Designing a minibinder against a DUF3127 protein

The target is a DUF3127 domain-containing protein from Bacteroidota.

Target sequence: MELTGTVIALLPEVTGQGKNGMWRKQEFILEIPSQYPKKVCISLWGDKIDQADLQINQSVTASIDIESREYNSRWYTEVKAWKVDKATSGGSSSSAGGSPLPPVTTFTEDESDDLPF

Starting binder sequence: GELMRAYREVVRVVNEFFDGDLSPAEIRRRINDAFGRFEAVYDREGSSEEDARLLHNAMSLVFFVLDQLDQ

The two are predicted to dock like this:
């Protein structure tokens, strides 16, 4: 299943420590264009985070799996991407000069190891 | 608090999954048990946006592990 839209937010990475190194998860918000635009929170895991190389305002097509599971008579749903393709030509090229750091609560500056500024 | 401690138990099982030392059946049992305990604590005490984020993150971790085991 595929969703096409604009990356409007990158959420902080979640990590954990195993014997063989760290695992990583990052979620992003995809806005689907329509008369009433919809937002979807999509997760990426491990090296797929780096392969996607997402940037805010970027137009992408995410290949996703949607799954629900029941716990205590309550249903939970997750949207997980296994591939993200960037739009050809006309991809976002404007990184606003006024966005050195994401705004949200105090969290790690490790959202991008290469961009602490 | 009790909610953060329950959350850490979910994370611990995820770490055990990545360590590869336990059988798939044992990981499935432990992840379901850990999430069940986390959810019970959340239902009693969860109220903040931060608590809701913990629930969301715990659920996402559980889905990933179970999806990997189902392959």
């Amino acid at each position: 299943m595929e969703l096409t839209g604009t990356v409007i937010a990158l959420l902080p990475e979640v990590t954990g420590q195993g014997k063989n190194g760290m695992w990583r998860k990052q979620e992003f918000i995809l806005e689907i264009p329509s008369q009433y635009p919809k937002k979807v929170c999509i997760s990426l895991w491990g090296d797929k985070i780096d392969q996607a190389d997402l940037q805010i305002n970027q137009s992408v097509t995410a290949s996703i799996d949607i799954e629900s599971r029941e716990y205590n008579s309550r249903w939970y749903t997750e949207v997980k991407a296994w591939k993200v393709d960037k739009a050809t030509s006309g991809g976002s090229s404007s990184s606003a000069g006024g966005s050195p750091l994401p705004p949200v609560t105090t969290f790690t500056e490790d959202e991008s190891d290469d961009l602490p500024f | 608090g009790e909610l953060m401690r329950a959350y850490r138990e979910v994370v611990r099982v995820v770490n055990e999954f990545f360590d590869g030392d336990l059988s798939p059946a044992e990981i499935r049992r432990r992840i379901n048990d850990a999430f069940g305990r986390f959810e019970a604590v959340y239902d009693r005490e969860g109220s903040s946006e931060e608590d809701a984020r913990l629930l969301h993150n715990a659920m996402s971790l559980v889905f990933f592990v179970l999806d990997q085991l189902d392959q």

Every structure and every effect on binding described here comes from a model's predictions, and none has been measured.

1. The first mutant is V11R+F18M+H56R. On the binder's first helix, Val11 grazes the target's Trp23 and Phe18 rests against it, while His56 on the third helix touches and hydrogen-bonds to target Glu27. Predicted binding is improved over the starting design, and this becomes the baseline. Arg11 lies against Trp23 and bonds to the backbone of target Thr15, Met18 settles on target Gly21 and Met22, and Arg56 forms a salt bridge with Glu27. A full positive charge plausibly suits that acid better than histidine does, but the three swaps cannot be separated here.

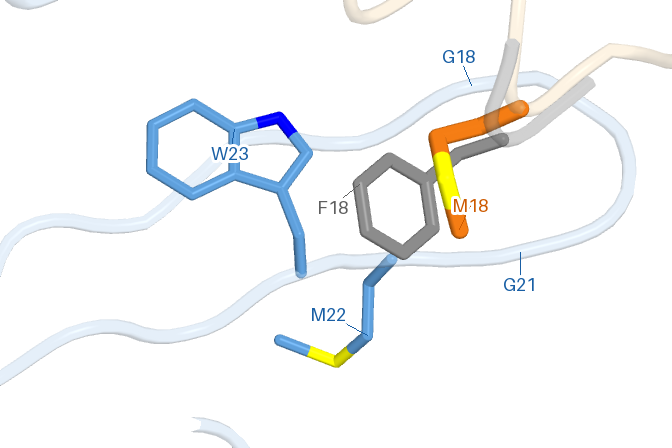
F18M beside target Gly18, Gly21, Met22 and Trp23, with the old side chain gray, the new one orange and the target's residues blue. The close-ups each come from a single predicted structure, whose polar contacts are dashed; some don't hold up in repeat predictions, and the text doesn't count them.

2. Next is D19L+R53S. Binder Asp19, on the first helix, leans on target Lys19 and hydrogen-bonds to its backbone, while its own backbone bonds to target Asn20. Binder Arg53 has no consistent partner. This mutant is less likely to bind than the baseline, by the model. Leu19 still touches Lys19, but both hydrogen bonds go, as does the salt bridge from binder Asp21 to that lysine. Ser53 finds no partner either, so the likelier cause is leucine's inability to accept a hydrogen bond through its side chain.

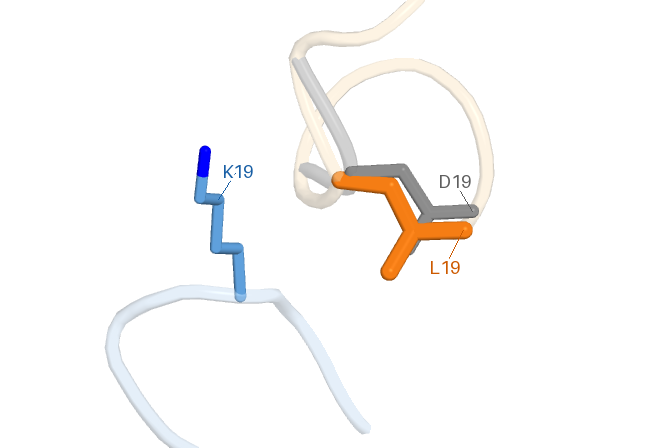
D19L beside target Lys19, with the old binder laid onto the new pose.

3. L66F changes a third-helix leucine that sits against target Arg69. Predicted binding is essentially unchanged, and the baseline keeps Leu66. The phenylalanine meets the same arginine and nothing new, which suggests that there is room for a larger hydrophobic group but little to gain from it.

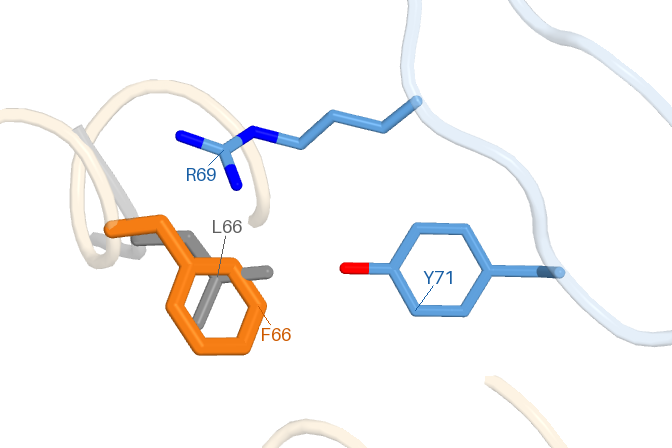
L66F with target Arg69 and Tyr71.

4. N57Y+D67N alters two polar residues on the third helix. Asn57 hydrogen-bonds to target Lys25, and Asp67 forms salt bridges with target Arg69 and Lys80, although it also lies near the target's acidic Glu67 and Glu78. Predicted affinity is lower. Asn67 hydrogen-bonds to Glu67 and Arg69, while Tyr57 gives up Lys25 and only brushes target Glu27 and Glu111. Relief from the nearby negative charges apparently does not repay the lost salt bridges and Lys25 bond, though either swap could be responsible.

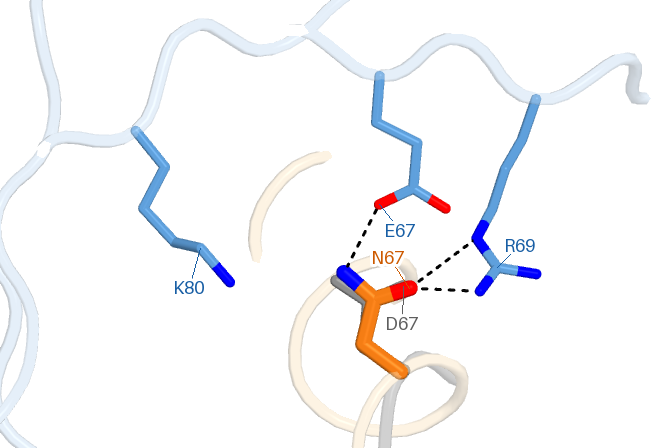
D67N among target Glu67, Arg69 and Lys80.

5. In F64D+D70H, the binder residues replaced are Phe64, which lies against target Trp23 and Trp45, and Asp70, which pairs with target Arg69. The swaps are expected to reduce affinity. Asp64 hardly reaches Trp45, His70 has no lasting contact, and the binder shifts, loosening its hold on target Gln17, Lys19 and Asn20. A small charged group is probably a poor partner for two tryptophan rings, and losing the salt bridge may add to the cost.

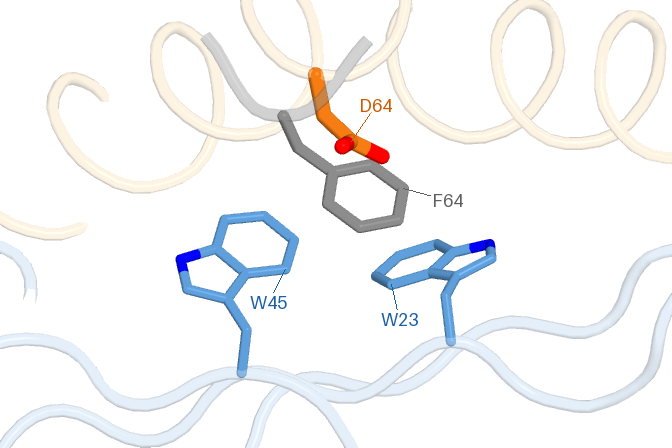
F64D next to target Trp23 and Trp45.

6. N15F+F35W involves the first two helices. Binder Asn15 touches target Gln17 and hydrogen-bonds to target Trp23, and binder Phe35 nestles against target Tyr71 and Tyr76. Predicted binding is reduced. Trp35 keeps both tyrosines, but Phe15 contacts target Gly16 in place of its former partners. The pose moves, and binder Arg11 and Val14 come away from Trp23. With the losses concentrated on the first helix, replacing the small polar asparagine looks the more likely cause.

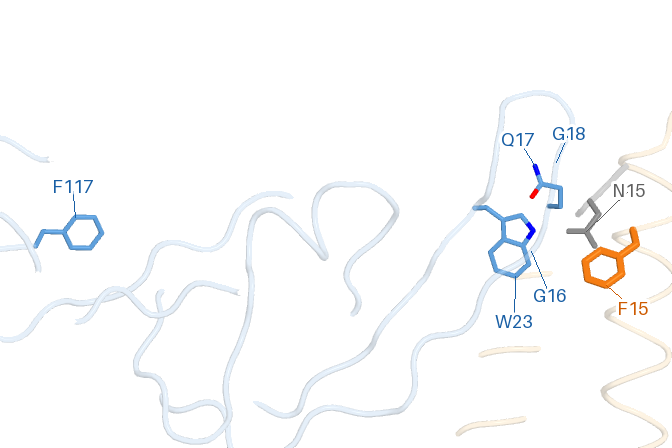
N15F with target Gly16, Gln17, Gly18 and Trp23.

7. F35M, on its own, replaces the binder ring that contacts target Tyr71 and Tyr76. By the model, the mutant is less likely to bind. Met35 retains only Tyr71, and binder Phe63 and Leu66 lose contacts along target residues 67 to 69. A flat aromatic ring seems to span the two tyrosines better than a flexible chain, and may also help seat the third helix.

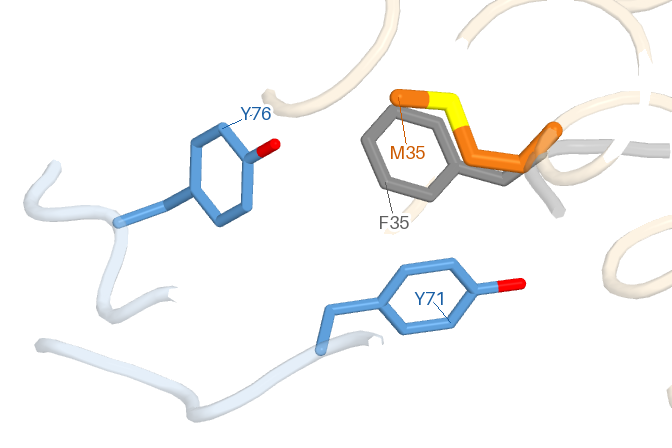
F35M beside target Tyr71 and Tyr76.

8. D19T+R53H returns to binder Asp19, with its bonds to target Lys19 and Asn20, and to the unengaged Arg53. Predicted affinity is much lower. Thr19 keeps the Asn20 bond and still touches Lys19 but no longer bonds to its backbone, while His53 gains a contact with target Leu11. The missing hydrogen bond may contribute, but these modest changes do not explain so large a drop.

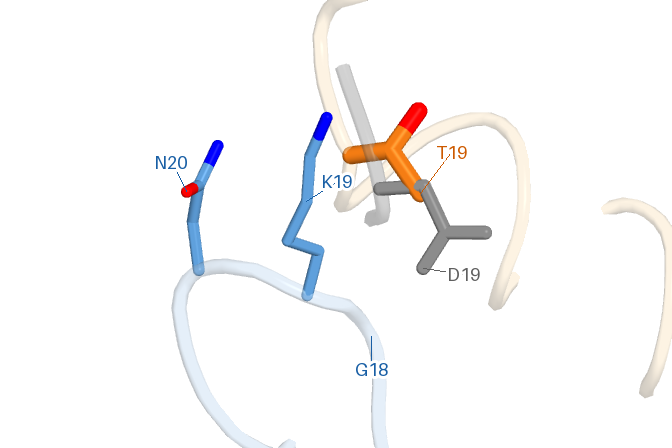
D19T with target Gly18, Lys19 and Asn20.

9. E39K+S60R puts positive charges on the second and third helices. Binder Glu39 forms a salt bridge with target Arg74 and hydrogen-bonds to target Asn72 and Tyr76, and binder Ser60 bonds to target Lys25 and Glu78. This mutant is far less likely to bind, by the model. It cannot be placed reliably on the target, so there are no new contacts to read. Presumably Lys39 is repelled by Arg74, or arginine is too large for the serine's place beside Lys25, or both.

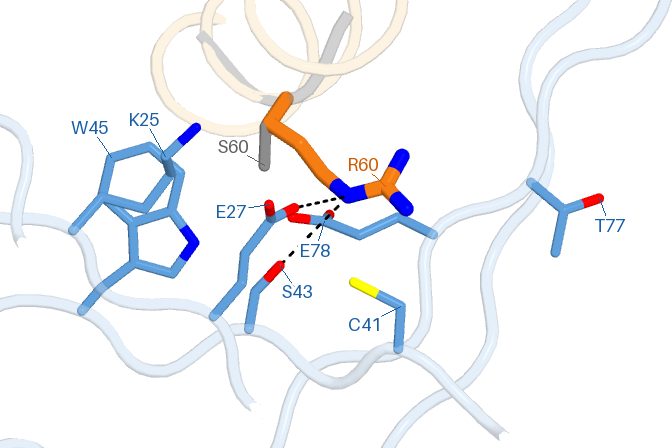
S60R among target Lys25, Glu27, Trp45 and Glu78.

10. D19E+M59H lengthens the binder acid that bonds to target Lys19 and Asn20, and replaces Met59, which rests on target Tyr76. The pair is expected to reduce affinity. His59 still meets Tyr76, and Glu19 touches target Gly18 and Lys19 but makes neither of aspartate's hydrogen bonds. Since the charge is preserved, side-chain length may be what matters at position 19, although a more polar residue at 59 could also hurt.

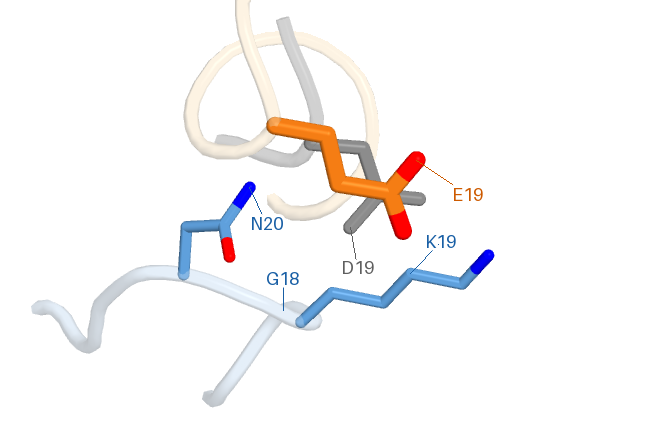
D19E alongside target Gly18, Lys19 and Asn20.

11. D19A+L66H trims the same loop-binding aspartate and replaces the binder leucine next to target Arg69. Predicted binding is reduced. His66 keeps Arg69 and adds a hydrogen bond to target Tyr71, while Ala19 loses the bond to the target's Lys19 backbone. Leucine, threonine, glutamate and alanine all lack that bond, making it a reasonable common explanation, though each comes with a second swap.

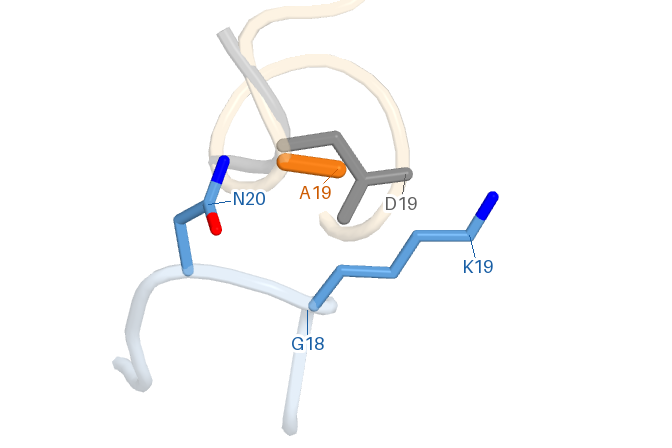
D19A near target Gly18, Lys19 and Asn20.

12. R11V restores the binder's original valine, removing an arginine that lies on target Trp23 and bonds to the backbone of target Thr15. Predicted affinity is higher, and this is the new baseline, with F18M+H56R retained. Val11 only skims Trp23 and binder Asp21 loses its salt bridge, but binder Met59 gains target Thr77 and Glu78. The local contacts do not account for the gain; perhaps the third helix sits better. The first mutant's advantage therefore seems to come from one or both of its other swaps.

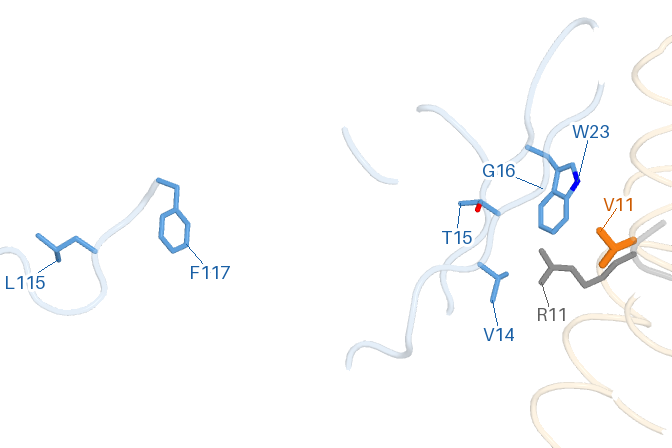
R11V with target Val14, Thr15, Gly16 and Trp23.

13. V11L+R53H+L61Y changes three binder residues. Val11 and Arg53 lightly touch target Trp23 and Pro12, respectively, and Leu61 fits against target Trp23 and Trp45. Predicted binding is greatly reduced. Leu11 now contacts Trp23, Tyr61 keeps both tryptophans, and His53 has no stable partner. However, binder Met59 loses its new contacts and Ser60 loses its bond to target Glu78. Extra bulk near the tryptophans may disturb the third helix, but R53H also appears in the eighth mutant's large drop and cannot be cleared.

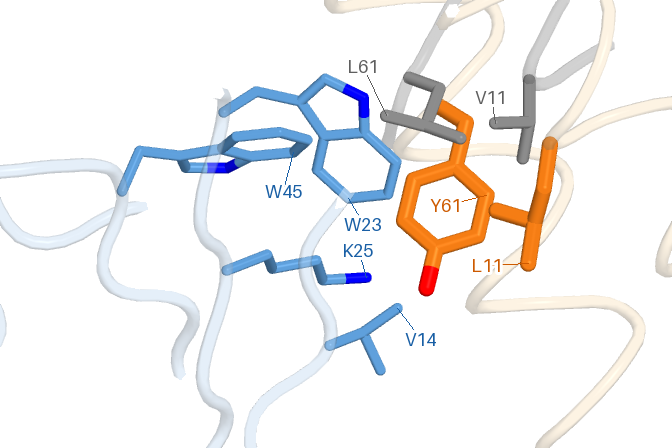
L61Y and V11L with target Val14, Trp23, Lys25 and Trp45.

14. V14W+N15T alters neighbors on the first helix. Val14 sits on target Trp23, and Asn15 hydrogen-bonds to that tryptophan and to the backbone of target Gln17. Together the swaps are expected to reduce affinity sharply. Trp14 reaches target Trp45 as well as Trp23, but Thr15 makes neither bond and scarcely meets target Gln17 and Gly18. The binder shifts, and its Asp19 lets go of target Asn20. The large ring may displace the helix, or threonine may be too short to anchor it.

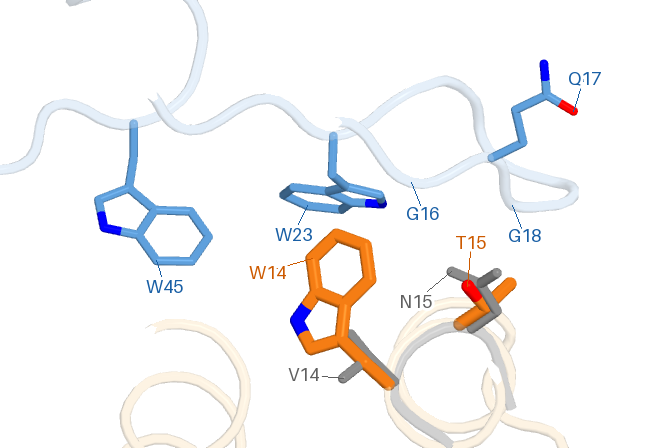
N15T and V14W with target Gln17, Gly18, Trp23 and Trp45, the old binder laid onto the new pose.

15. R8Q+V14T replaces binder Arg8, which has no regular target contact, and the valine resting on target Trp23. The mutant is more likely to bind, by the model, and becomes the baseline. Thr14 stays on Trp23 and Gln8 remains free. Elsewhere, binder Asp21 regains target Lys19 and binder Leu55 meets target Tyr76, while binder Asp67 loses target Lys80. Threonine probably fits because it is shaped like valine, and removing a positive charge might help, but the contacts give no clear cause.

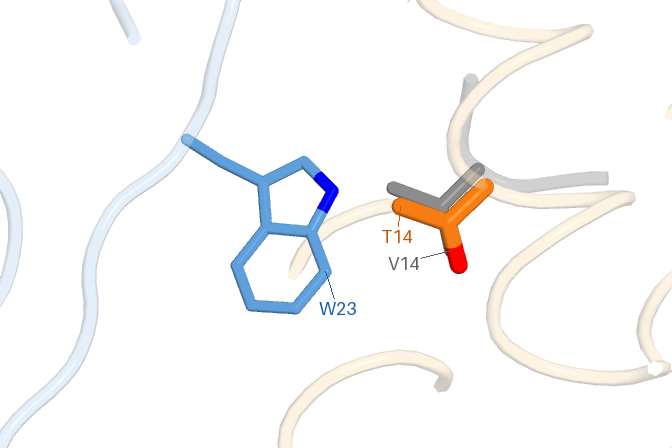
V14T beside target Trp23.

16. Y7F+G36P changes binder Tyr7 on the first helix and Gly36 on the second, neither in steady contact with the target. Predicted binding is improved, and both swaps are kept. Phe7 stays out of the interface, and Pro36 just brushes target Tyr71 and Asn72. The backbones of binder Met18 and Arg56 gain hydrogen bonds to target Asn20 and Lys25, respectively, while binder Leu55 and Phe63 shed some contacts. Proline usually disrupts helices, yet here it may subtly adjust the fit. Its effect cannot be separated from that of Y7F.

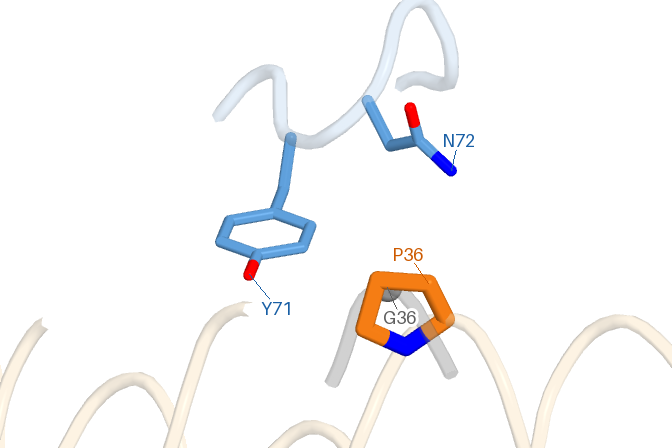
G36P next to target Tyr71 and Asn72.

The best design is this last baseline, Y7F+R8Q+V14T+F18M+G36P+H56R relative to the start. Its predicted affinity is much higher than the starting design's, and its interface is modelled with confidence.

Final binder sequence: GELMRAFQEVVRVTNEFMDGDLSPAEIRRRINDAFPRFEAVYDREGSSEEDARLLRNAMSLVFFVLDQLDQ

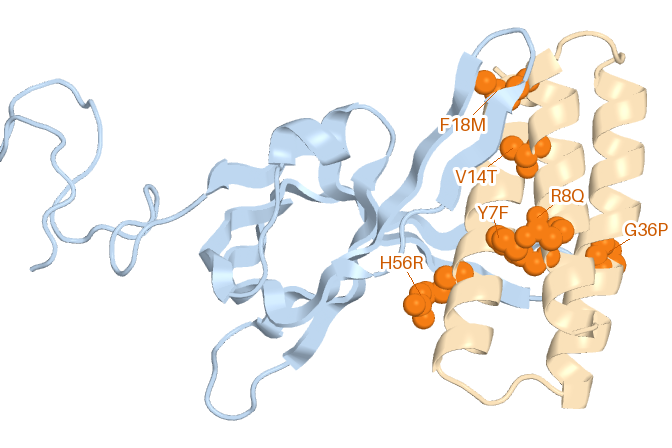
The whole final complex, with the target pale blue, the binder pale orange and the side chains that differ from the start as orange spheres.

For this target, the predictions favor a binder that covers two aromatic patches. Target Trp23 and Trp45 take the hydrophobic binder residues Leu61 and Phe64, with a compact threonine or valine at 14 beside Trp23. Target Tyr71 and Tyr76 take binder Phe35, which does better than methionine, supported by Met59, Val62, Phe63 and either leucine or phenylalanine at 66.

Around those patches, the favored designs keep short polar side chains: binder Asn15 for target Gln17 and Trp23, Asp19 for the target's Lys19 backbone, and Asn57 and Ser60 for target Lys25. They also match charges, with binder Glu39 and Asp43 facing target Arg74, Asp67 facing target Arg69, and Arg56 facing target Glu27. Most of these preferences rest on combined swaps or on modelled contacts alone, as does the case for binder Phe7, Gln8, Met18 and Pro36.

The predictions argue against replacing binder Asn15 or Asp19, adding bulk at 14, 60 or 61, putting an acid against the tryptophans, or reversing the charge at 39. They also caution against keeping a residue just because it makes more contacts, since at binder position 11 they prefer a lightly touching valine to a well-connected arginine.